Nanobody mutations against the sulfur reduction protein DsrE

The target is the sulfur reduction protein DsrE from Micrococcaceae.

Target sequence: MNGPAERHVLLHATQGPEDIARAVAALATLGESLPDARISVIVNGKALAGVRKDAEPIDPASRTQVFACELGMSRNGITADDLQEGLGTVPSAVVALAAGQLDGAAYIRI

Starting nanobody, numbered sequentially along the chain: EVQLVESGGGLVQPGGSLTLSCAASGFTFSRATMAWYRQAPGKKRELVAGVNPFGLKRYMDSVKGRFTISRDNAKNSVYLQMNSLRAEDTAVYYCAAGLNSSDFDDVDYWGQGTLVTVSS

All structures and effects on binding here come from computed predictions, not from measurements.

Your budget covers only variants expected to improve binding. Does L56V in the nanobody's CDR2 qualify?

Prediction: It doesn't; modelled binding drops sharply. Binder Leu56 rests against Ile42, Phe67 and Val90, a hydrophobic patch on the target's strands. With valine, the nanobody has no reliable placement, perhaps because the shorter side chain cannot reach that patch.

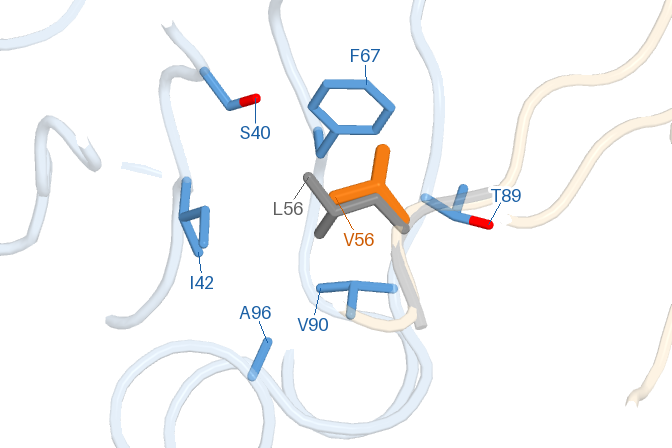
L56V laid onto the earlier pose near target Ile42, Phe67 and Val90, with the old side chain gray, the new one orange and target residues blue. In every panel, a dashed line is a polar contact in that particular model; a bond that most other predictions lack is treated as absent in the text.

Does predicted binding rise after D103S in CDR3?

Prediction: No, it stays flat. Binder Asp103 only grazes target Arg38, and serine is just as peripheral to target Glu6 and Arg38. There seems to be little contact to lose, and aspartate stays.

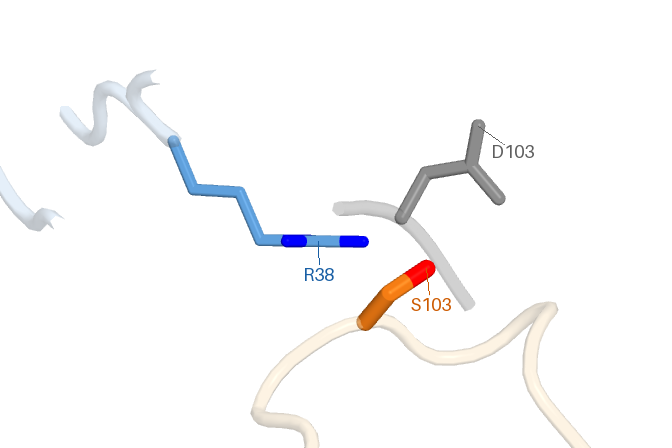
D103S beside target Arg38.

The D103F variant and the parent sequence, meaning the best design so far, bind about equally. True or false?

Prediction: True, about equally in the model. Phenylalanine lies against target Arg38, which aspartate hardly reaches, but closer contact brings no clear benefit. The mutation is not kept.

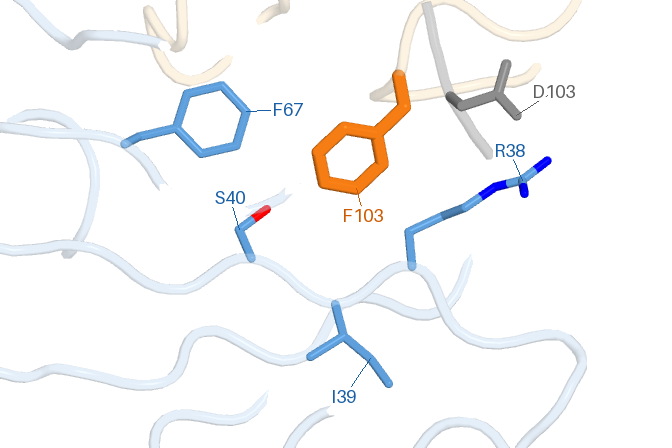
D103F with target Arg38, Ile39, Ser40 and Phe67.

If only improvements are worth paying for, does K57I make the cut?

Prediction: It doesn't; computed binding is flat. Both lysine and isoleucine sit against target Pro91 and form a backbone-to-backbone hydrogen bond with target Thr89. Such a bond needs no particular side chain, which may explain the tolerance. Binder Lys57 remains.

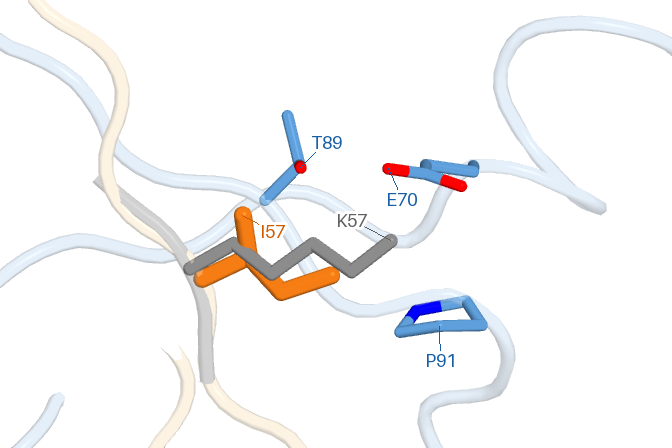
K57I with target Glu70, Thr89 and Pro91.

Is binding expected to rise after F54I?

Prediction: Yes, it rises. Binder Phe54 contacts target His8, Gly100 and Asp103, whereas isoleucine settles against target Ala99 and Gly100. These small helical residues allow a close approach, and a compact aliphatic side chain may fit them better than a broad ring. F54I joins the parent sequence.

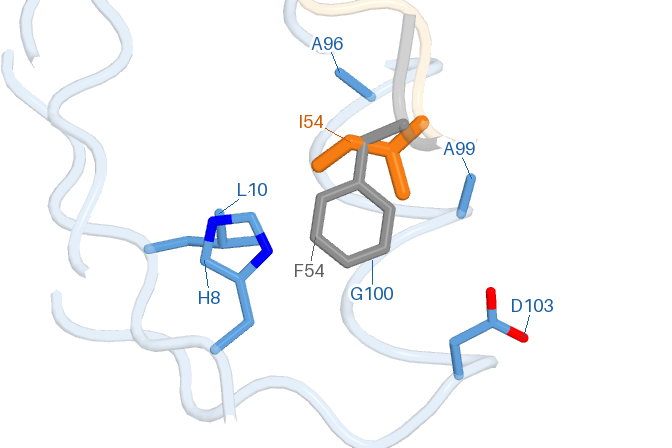
F54I with target His8, Ala99, Gly100 and Asp103.

The R58N variant binds about as well as the parent sequence. True or false?

Prediction: False; it is predicted to bind far worse. Binder Arg58 lies along target Thr64 and hydrogen bonds to its backbone. With asparagine, no convincing complex emerges, plausibly because the side chain is too short to hold that loop. Arginine stays.

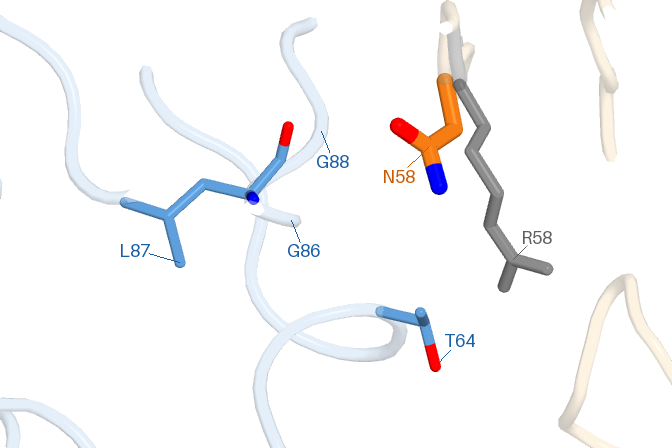
R58N with target Thr64, Gly86, Leu87 and Gly88.

You can afford only mutations that strengthen binding. Does S101Y in CDR3 qualify?

Prediction: It qualifies; modelled binding goes up. Binder Ser101 merely brushes target Glu6 and Arg38. Tyrosine presses against target Asp103 and hydrogen bonds to it, while its backbone bonds to target Arg38. The reach of a ring with a polar tip appears to outweigh a lost hydrogen bond between binder Ser102 and target Glu6. S101Y is carried forward.

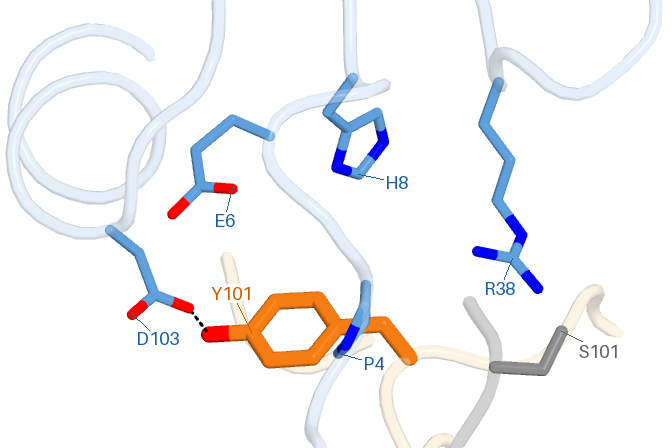
S101Y with target Glu6, Arg38 and Asp103.

With Tyr101 now in the binder, does R58N raise binding?

Prediction: No, computed binding falls. Arginine's hydrogen bond and packing at target Thr64 give way to glancing contacts with target Thr64, Gly86 and Gly88. Binder Asp103 moves against target Arg38, but this apparently does not compensate, and Arg58 is retained.

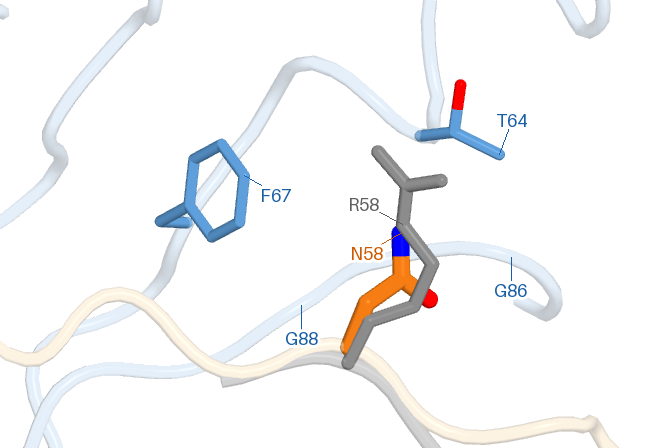
R58N with target Thr64, Phe67, Gly86 and Gly88.

N100L leaves binding about where it is. True or false?

Prediction: False; the variant is expected to bind worse and is dropped. Binder Asn100 only skims target Asn2, and leucine finds no lasting partner on the target. These contacts do not explain the loss.

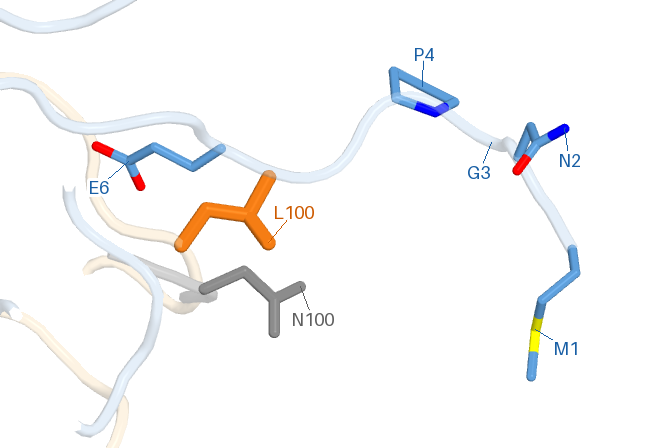
N100L with target Met1, Asn2, Gly3 and Pro4.

On a budget reserved for better binders, does L56F earn a place?

Prediction: It doesn't; predicted binding goes down steeply. Phenylalanine keeps leucine's contacts with target Ile42, Phe67 and Val90 and adds target His8, Leu10, Ser40 and Ala96. The ring probably crowds a space that leucine already fills, so touching more residues need not mean fitting better.

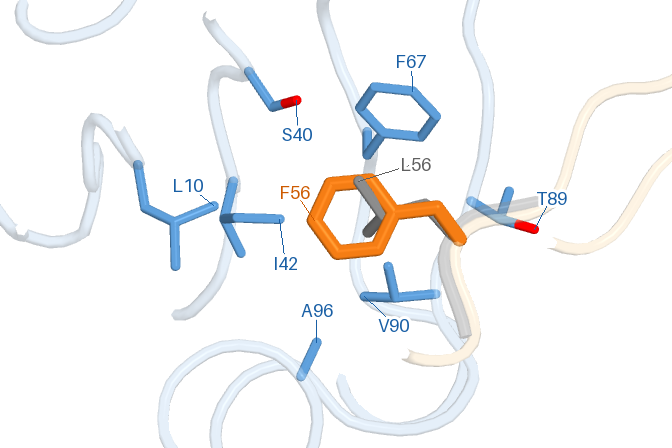
L56F with target Leu10, Ser40, Ile42, Phe67, Val90 and Ala96.

Does binding rise after S102R?

Prediction: No, it stays flat in the model. Serine and arginine alike make only faint contact with target Arg38. Binder Asp103 gains packing against that same residue without an evident payoff, so the parent sequence keeps Ser102.

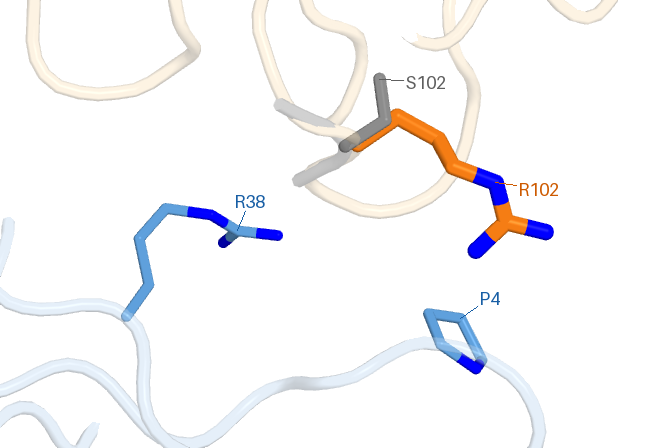
S102R with target Pro4 and Arg38.

The L56S variant and the parent sequence bind about equally. True or false?

Prediction: False; modelled binding is much worse, and leucine stays. The nanobody no longer docks in a dependable position. Small, polar serine is presumably unable to cover target Ile42, Phe67 and Val90 as leucine does.

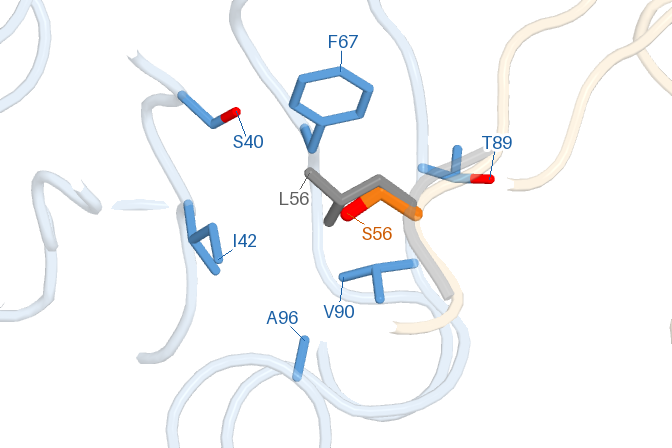
L56S laid onto the earlier pose near target Ile42, Phe67 and Val90.

Only a gain in binding justifies the expense. Does K57L qualify?

Prediction: It doesn't; computed binding goes down. In the current parent sequence, Lys57 forms a salt bridge with target Glu70. Leucine forfeits it, though it keeps the backbone bond to target Thr89 and rests on Thr89 and Pro91. Elsewhere, binder Tyr101 and Ser102 gain hydrogen bonds to target Glu6, and Ser102 meets target His8. The lost charge pair may contribute to the decline, since the neutral K57I result comes from a design without that bridge.

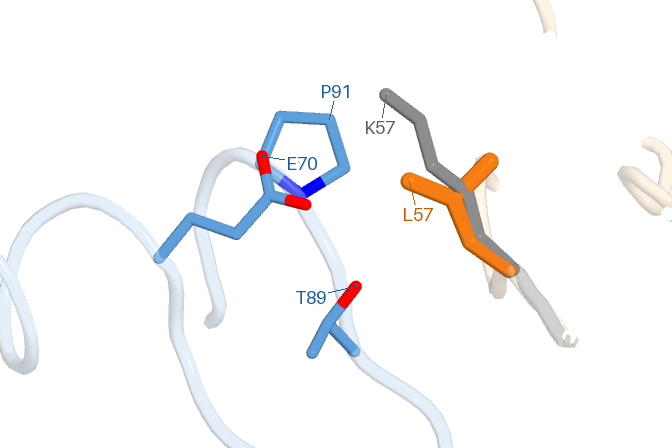
K57L with target Glu70, Thr89 and Pro91.

Does predicted binding rise after G55E?

Prediction: Yes, it rises. Binder Gly55 has only marginal contact with target Thr89, Val90 and Pro91. Glutamate lays its side chain against Pro91, and binder Tyr101 gains contact with target Ala5. The added packing may account for the gain. The salt bridge from binder Lys57 to target Glu70 disappears, so it is evidently not essential. G55E enters the parent sequence.

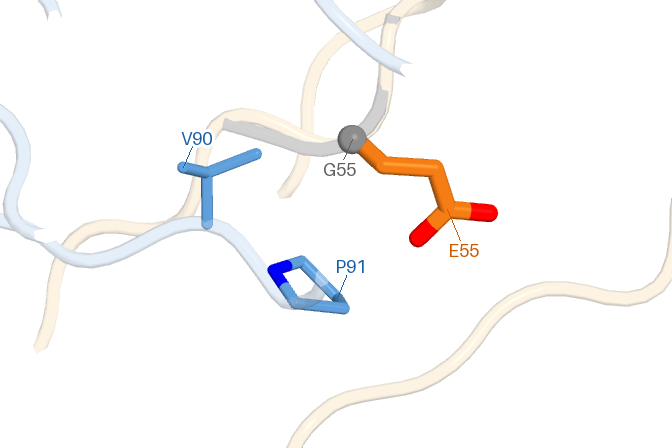
G55E with target Val90 and Pro91.

L56Y makes little difference to binding. True or false?

Prediction: False; the variant is predicted to bind far worse and is set aside. No trustworthy bound arrangement is found. Tyrosine likely brings too much bulk, along with a hydroxyl that is costly to bury where leucine meets target Ile42, Phe67 and Val90.

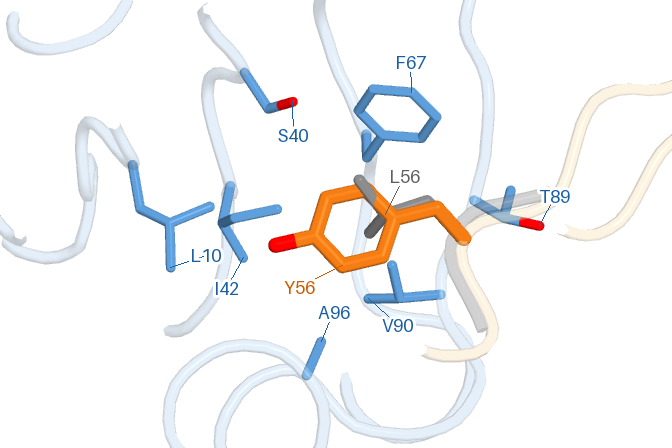
L56Y with target Ile42, Phe67, Val90 and Ala96.

With funds only for improved binding, does P53Q qualify?

Prediction: It doesn't; expected binding is flat. Binder Pro53 has no consistent contact with the target, and glutamine just reaches the edge of target His8 and Asp103. Binder Tyr101 loses its hydrogen bond to target Asp103 at no clear cost, suggesting that this bond alone does not explain tyrosine's value.

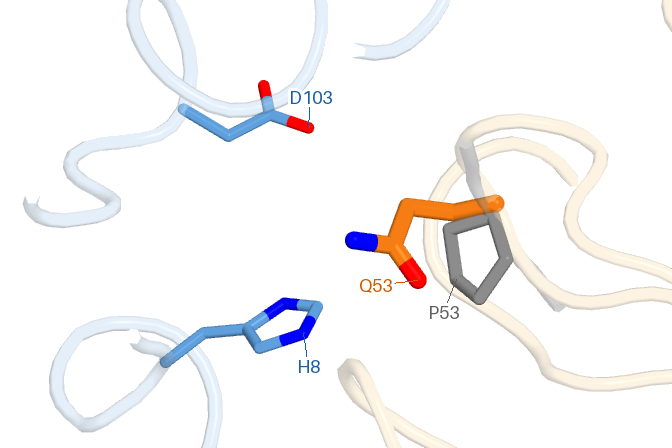
P53Q with target His8 and Asp103.

The best design overall carries F54I+G55E+S101Y. It is predicted to bind far better than the starting nanobody, with a confidently modelled interface.

Final sequence: EVQLVESGGGLVQPGGSLTLSCAASGFTFSRATMAWYRQAPGKKRELVAGVNPIELKRYMDSVKGRFTISRDNAKNSVYLQMNSLRAEDTAVYYCAAGLNYSDFDDVDYWGQGTLVTVSS

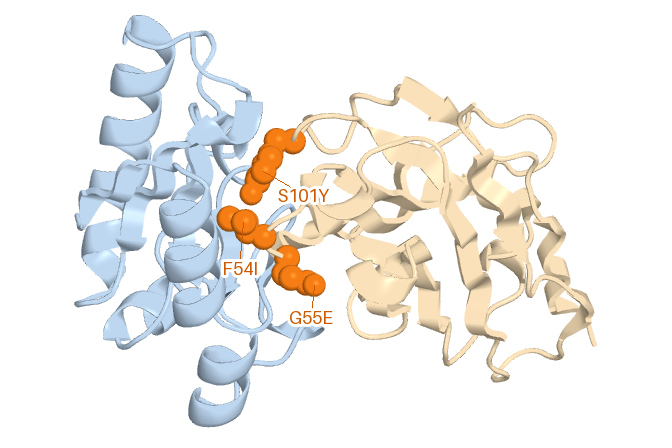
The whole final complex, with the target pale blue, the binder pale orange and the side chains of F54I+G55E+S101Y as orange spheres.

For this target, the predictions favor an interface built around the binder's CDR2. Its strictest requirement is Leu56 on the hydrophobic patch of target Ile42, Phe67 and Val90. Nearby, they favor compact, aliphatic Ile54 against target Leu10, Ala99 and Gly100, and glutamate over glycine at binder position 55, against target Pro91. Binder Lys57 pairs its backbone with target Thr89, and the long Arg58 side chain reaches the backbone of target Thr64.

In CDR3, the predictions favor a large, polar aromatic residue, Tyr101, which meets target Pro4, Ala5, Arg38 and Asp103. The binder's own Asp103 ends up in a salt bridge with target Arg38, although it tolerates replacement in the starting design. Binder Phe104 rests on target Phe67, and framework Asp61 and Lys64 bond to the backbone of target Gly86 and Leu87, but no trial tests their importance.

The changes to avoid in the binder are smaller, polar or aromatic replacements for Leu56, shortening Arg58 to asparagine, and leucine at position 57 or 100. Across these trials, predicted binding appears to depend more on a side chain's fit than on how many neighbors it touches.